Designing a nanobody against a bacterial ArsR/SmtB regulator

The target was a bacterial transcription factor of the ArsR/SmtB family of metalloregulators. Its sequence, which may cover just one domain, was: MKGDAPPGPSCCPAPNTAQDLRPVEGREADEELAALAKAIAHPARVQILRILARKTSCICGDIVDELPLAQSTVSQHLKILKEAGLVRGEVDGPRVCYCIEPAALRRLKALVGGL

The binder was a nanobody of 126 residues, which started as: QVQLVESGGGSVQAGGSLRLSCAASGNTFFLRMMGWFRQAPGKEREGVAALSTGSGSTYYADSVKGRFTVSLDNAKNTVYLQMNSLKPEDTALYYCAAAYYADSDYWGSPEKYRYWGQGTQVTVSA

Predicted complex (target, then binder):
Amino acid sequence: MKGDAPPGPSCCPAPNTAQDLRPVEGREADEELAALAKAIAHPARVQILRILARKTSCICGDIVDELPLAQSTVSQHLKILKEAGLVRGEVDGPRVCYCIEPAALRRLKALVGGL
Amino acid sequence: QVQLVESGGGSVQAGGSLRLSCAASGNTFFLRMMGWFRQAPGKEREGVAALSTGSGSTYYADSVKGRFTVSLDNAKNTVYLQMNSLKPEDTALYYCAAAYYADSDYWGSPEKYRYWGQGTQVTVSA
């Protein structure tokens, strides 16, 4: 075995360290900020983001166990976060894995900082 | 800094099928919505179908629902439009569009998309 780690969650690629130089002001930036803000405008979604941000890897299969919510409700929240690009979810073998998208979180911080 | 190139257009008889492709290149990592629009001569550009790249959610105009399917190949950064049961009124120049944010309520609004392809012609004869 040539140093291969076991397959990790495919939803967590190597961090993108390239600087995002897109403007934080202007019509498109305002629309982007509004969409990101709308996606986090629920306490459960903030809690999901905090859970994922504490981990350096994906959470596979059991994020529902960390929340006092029905599985269908958690799935709906994850879909909203995935649509905004804040969370990635991909199939990894028999389960779906989730992780925060750090580049999107940095973008949200930059957009808020440009207010 | 995103370029979109459509392909797959052509002529077909009513009832036929075509598959359009839109290859995205450049700074594609942050794209959140990709969509298909069409414009017939003398008409305004209208939304046909769209897909959220993050959630995989799809959206369709009522006039194409059940006949057209939008899909994405993440490995190739390519979005497809499978068009079945084509009708003469589907004749138009078809454009691919993309944006750095997803807005499902306004998926069909051209002003929500920053990047556009050159268009590919679809002609459906009776």

The site combined helical target residues, including R27, E28, E31, E32, A35, K79, K82 and E83, with loop residues such as D20, R22 and G85. Residues are numbered sequentially along each chain, without an antibody numbering scheme. All structures were computed, and every binding outcome was a prediction drawn from a modelled interface, not a measurement.

In the starting nanobody, CDR1 laid F29 against target E101 and A103, F30 against target D20, R22 and A103, and R32 against target G85. CDR2 gathered around target E83, while CDR3 covered the acidic stretch bearing target E28, E31 and E32. Each step mutated the parent, meaning the best design so far.

The first step was S52N in CDR2, and with it predicted binding held roughly steady. The serine had rested against target E83, and the asparagine kept that contact while adding a hydrogen bond to the E83 backbone. However, binder Y59 lost its hydrogen bond to the same glutamate, and binder S55 lost contact with target K82. The gain and losses plausibly cancelled, and the parent was kept.

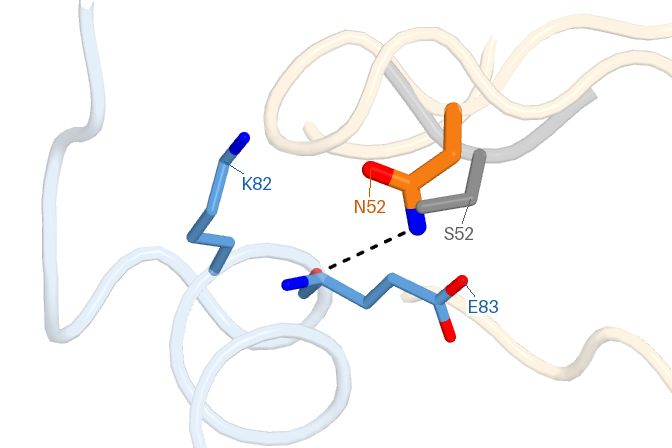
S52N is shown beside target K82 and E83, with the old side chain in gray, the new one in orange and target residues in blue. Throughout, dashed lines are the polar contacts of just the one model drawn; the description keeps to bonds found in a majority of the models.

The predicted consequence of Y101H with K112F, both in CDR3, was weakened binding. Binder Y101 had lain across target E31, E32 and A35, and binder K112 had formed a salt bridge with target E31. The variant could not be placed reliably, so its contacts were unknown. Phenylalanine cannot supply the charge for that bridge, a likely cost, but the effects of the two mutations could not be separated. Neither was kept.

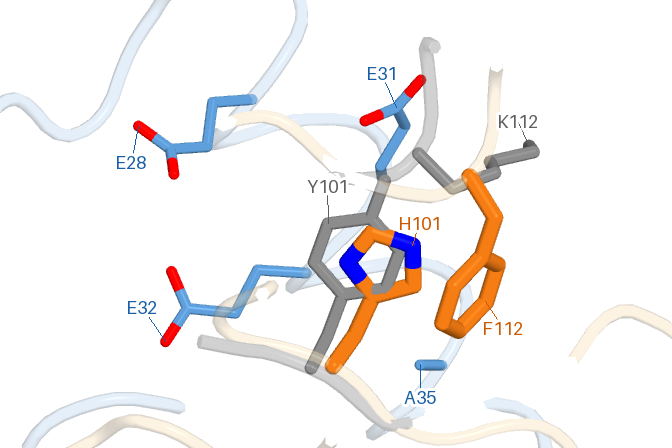
Y101H and K112F are shown with target E28, E31, E32 and A35.

The R32H variant, altered in CDR1, was expected to bind far less tightly than the parent. The arginine had packed against target G85, and the histidine variant gave no trustworthy arrangement. A shorter, mostly neutral side chain may have lacked the reach or charge needed here, although that contact alone hardly explained so large a loss. The arginine stayed.

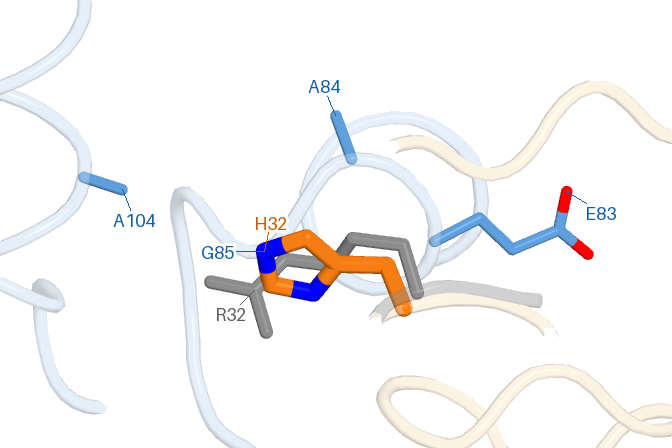
R32H is shown near target E83, A84, G85 and A104.

S57W in CDR2 was predicted to render the nanobody a much weaker binder than the parent. The serine had only grazed target K79, and where the tryptophan would sit remained uncertain. Light contact does not guarantee spare room, and the bulky indole may have crowded the target helix or distorted its own loop. The mutation was dropped.

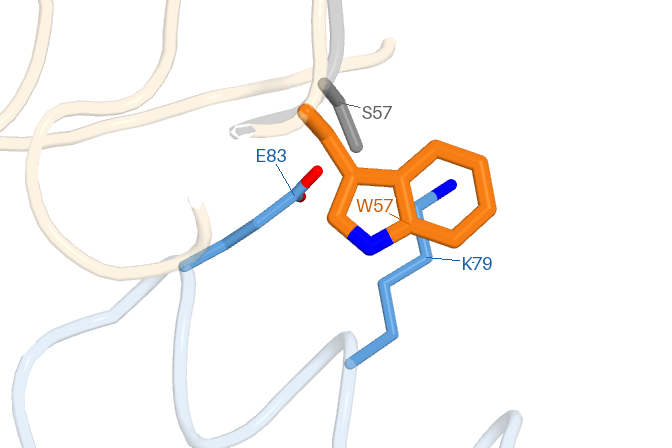
S57W is shown with target K79 and E83.

After F29L and F30N in CDR1, modelled binding deteriorated sharply. Binder F29 had leaned on target E101 and A103, and binder F30 on target D20, R22 and A103. No dependable complex emerged for the variant. Flat rings can cover an alanine and the carbon stems of charged residues, and the smaller replacements probably offered less of that surface. Their separate shares of the loss were unknown, and both phenylalanines stayed.

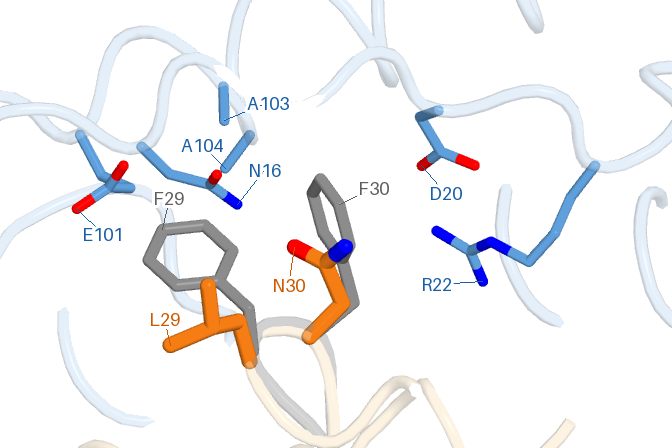
F29L and F30N are shown among target N16, D20, R22, E101, A103 and A104.

With S104H and K112R in CDR3, predicted binding weakened. Binder S104 had just brushed target E83, while binder K112 had paired with target E31. The new contacts could not be established. Arginine preserves the positive charge, so its different shape or the added bulk of histidine might have been responsible. The pair was discarded.

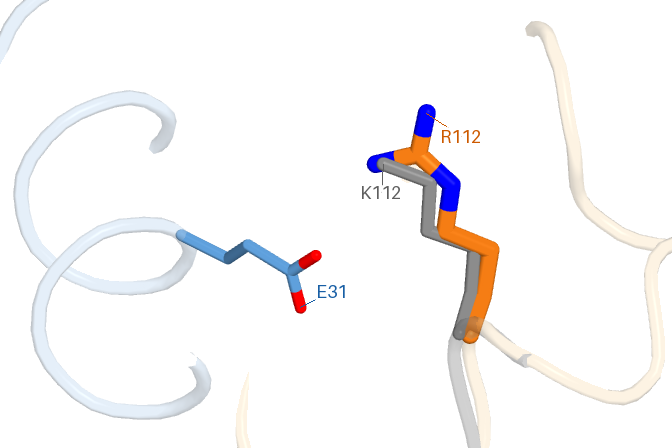
K112R is shown beside target E31.

The computed consequence of S55K in CDR2 was greatly weakened binding. The serine had nestled against target K82 and E83, and the lysine variant had no reliable placement. Lysine might seem a natural partner for that glutamate, but target K79 and K82 lay on the same helix. A long, positive side chain probably met crowding, repulsion or both, and it was not kept.

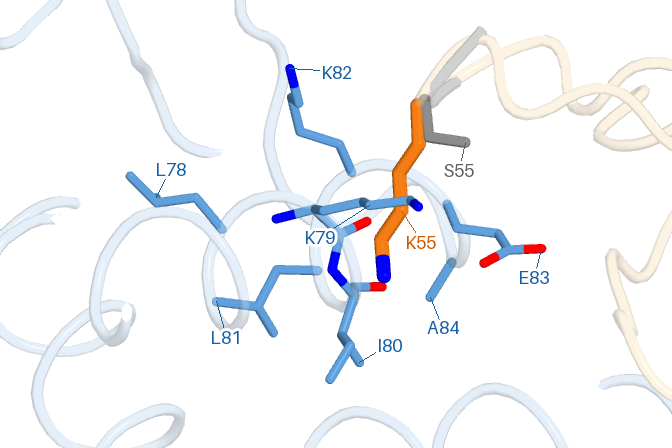
S55K is shown with the variant laid onto the parent's pose, beside target L78 through A84.

The variant carrying Y101T and E111D in CDR3 was expected to bind less tightly than the parent. The tyrosine had covered target E31, E32 and A35, and binder E111 had been linked to target R27 by a backbone hydrogen bond. Such a bond could in principle survive a shorter side chain, though aspartate might alter the loop's shape. Without a reliable structure, neither mutation could be singled out, and the parent stood.

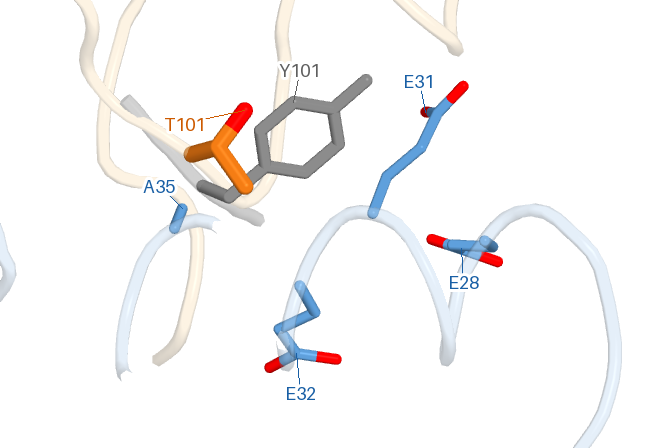
Y101T is shown with target E28, E31, E32 and A35.

F30W in CDR1 with S55T in CDR2 was predicted to leave the nanobody about as potent a binder as the parent. The tryptophan retained the phenylalanine's contacts with target D20, R22 and A103 and also reached R107. The threonine added target K79 to the serine's contacts with K82 and E83. Touching more residues brought no clear benefit, though opposing effects could have cancelled. The parent was retained.

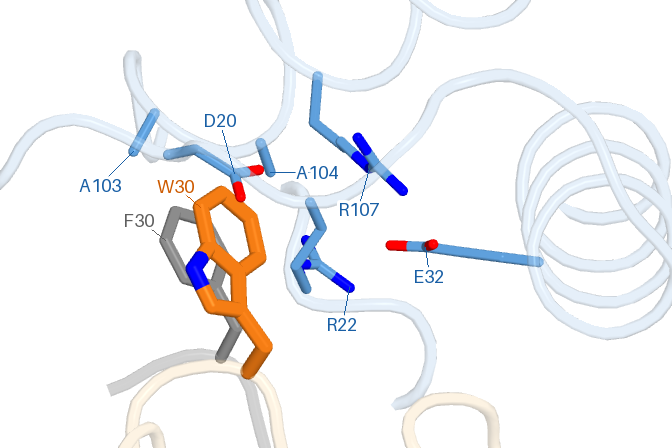
F30W is shown among target D20, R22, E32, A103, A104 and R107.

After F30I alone, modelled binding fell steeply. The ring had spanned target D20, R22 and A103, whereas the isoleucine's contacts could not be determined. Isoleucine is also hydrophobic, which suggested that this position needed the breadth or flatness of a ring as well. The phenylalanine remained.

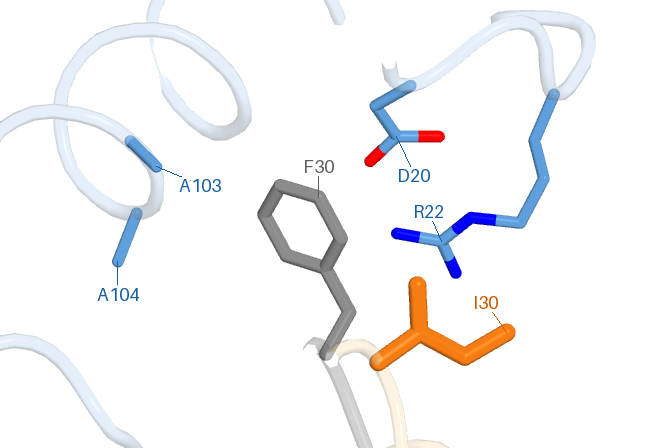
F30I is shown with target D20, R22, A103 and A104.

With S55H, predicted binding weakened. Serine had fitted against target K82 and E83, but the histidine variant could not be positioned with confidence. The loss was smaller than with lysine, consistent with bulk being unwelcome beside this helix and positive charge adding to the cost. The mutation was set aside.

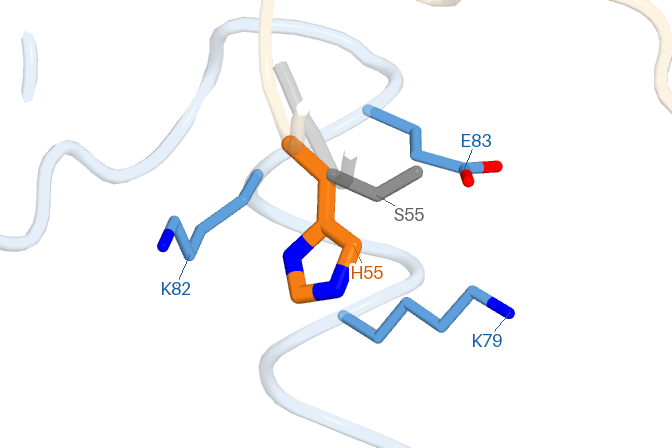
S55H is shown beside target K79, K82 and E83.

The predicted consequence of F30H was much weaker binding. Whether histidine kept any of the phenylalanine's contacts with target D20, R22 and A103 was unclear. Its ring is flat but smaller and more polar, so flatness alone seemed insufficient. Taken with the asparagine, isoleucine and tryptophan variants, this pointed to a need for a large, hydrophobic aromatic side chain. The parent was unchanged.

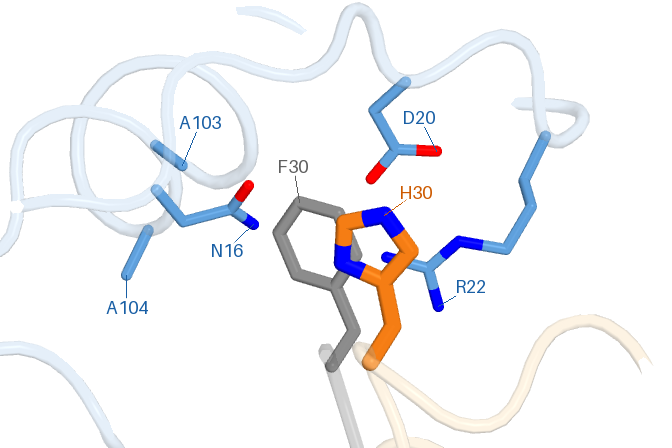
F30H is shown among target N16, D20, R22, A103 and A104.

The S55A variant was expected to bind more tightly than the parent. The alanine stayed against target E83 but gave up the serine's contact with K82. Nearby, binder S52 went from simply touching target E83 to hydrogen bonding with it, while binder Y59 lost its hydrogen bond to that residue and binder D105 lost a salt bridge with target K38. Removing a hydroxyl may have eased the cost of shedding water and let CDR2 settle differently, though the contacts alone did not explain the gain. This variant became the parent.

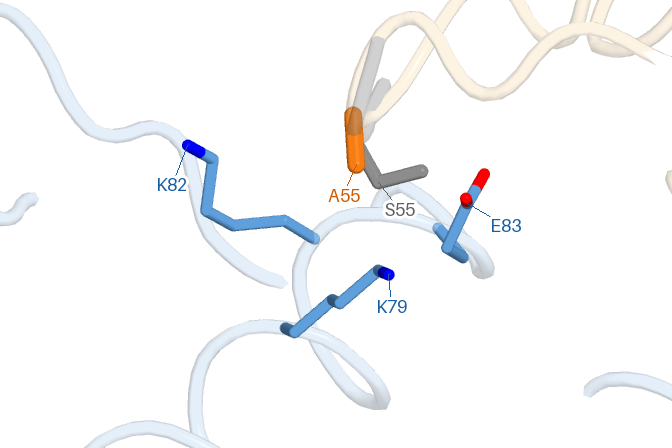
S55A is shown beside target K79, K82 and E83.

Y101V in CDR3 was predicted to render the nanobody a stronger binder than its new parent. In that parent the tyrosine touched target E31 and E32, whereas the valine sat against E32 and A35. A compact, nonpolar side chain plausibly suited the alanine's methyl group on the helix face. The earlier histidine and threonine were more polar, and each had come with a second mutation, so they had never shown that tyrosine was required. Y101V was carried forward with S55A.

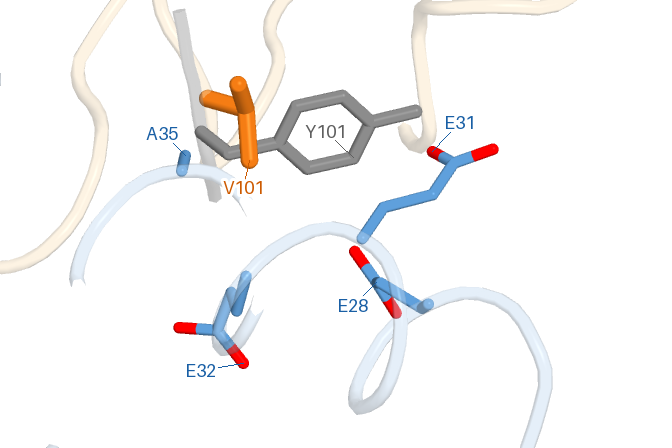
Y101V is shown with target E28, E31, E32 and A35.

After Y100W and R114N in CDR3, modelled binding improved greatly. The tyrosine had contacted target R22, while the tryptophan spread over R22, P23, E28 and E32. At binder position 114, packing and a salt bridge with target E28 gave way to a hydrogen bond with it. The nanobody also shifted, so that binder F29 left target E101 and A103 for A18 and D20, and binder F30 lost contact with target D20. The broad indole may have helped by spanning the target's loop and helix, but neither mutation was tested alone. Both passed into the new parent.

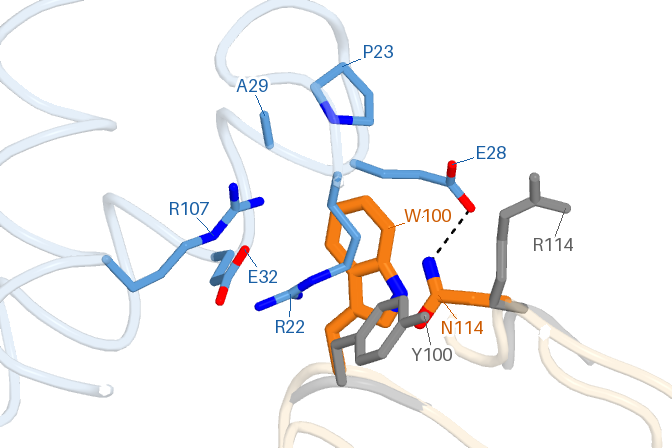
Y100W and R114N are shown among target R22, P23, E28, A29, E32 and R107.

With R32D in CDR1 and Y59I in CDR2, predicted binding weakened severely. The arginine had still rested on target G85, and the tyrosine by now only skimmed target E83. The variant's own contacts were uncertain. Placing a negative charge near that glutamate was a plausible cause, and R32H had already suggested a sensitive position, but Y59I could have contributed. Neither was kept.

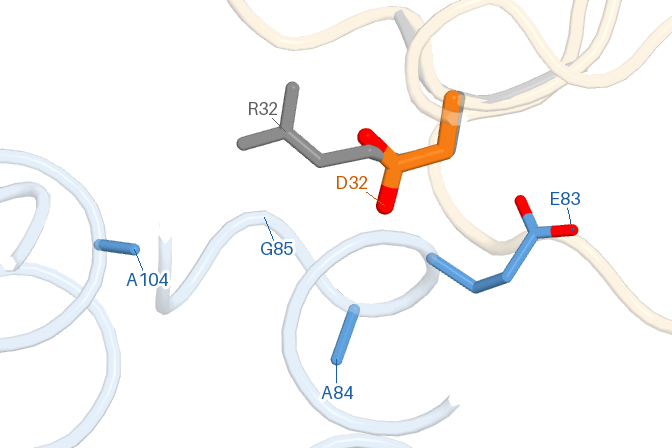
R32D is shown with the variant laid onto the parent's pose, near target E83, A84, G85 and A104.

The best design therefore carried S55A, Y100W, Y101V and R114N. It was predicted to bind far better than the start, through a confidently modelled interface, and its sequence was: QVQLVESGGGSVQAGGSLRLSCAASGNTFFLRMMGWFRQAPGKEREGVAALSTGAGSTYYADSVKGRFTVSLDNAKNTVYLQMNSLKPEDTALYYCAAAWVADSDYWGSPEKYNYWGQGTQVTVSA

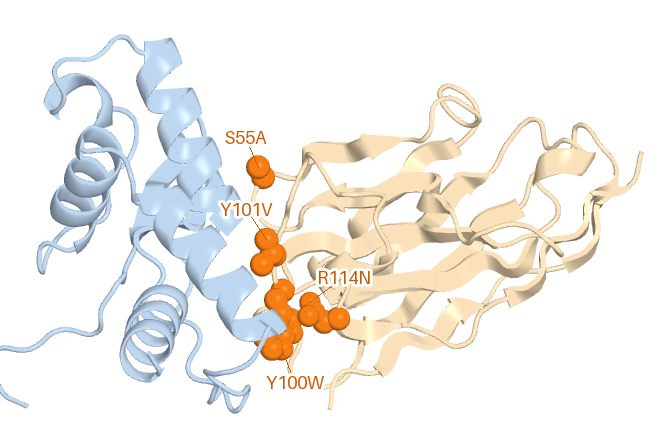
The whole final complex is shown with the target in pale blue, the binder in pale orange and the side chains that differ from the start as orange spheres.

The predictions favored large aromatic side chains over the target's loop, with binder F29 on target N16, A18 and D20, binder F30 on target R22, and binder W100 reaching from target R22 and P23 to E28 and E32. Along the acidic helix they favored a compact, nonpolar binder V101 against target E32 and A35, alongside a positive binder K112 paired with target E31 and a polar binder N114 bonded to target E28. Around target E83 they favored small binder residues, with S52, S57 and the A55 backbone supplying hydrogen bonds, and they favored keeping binder R32 against target G85. On the binder, they argued against bulk at positions 55 and 57, smaller or nonaromatic side chains at position 30, and replacing the long, positive arginine at position 32.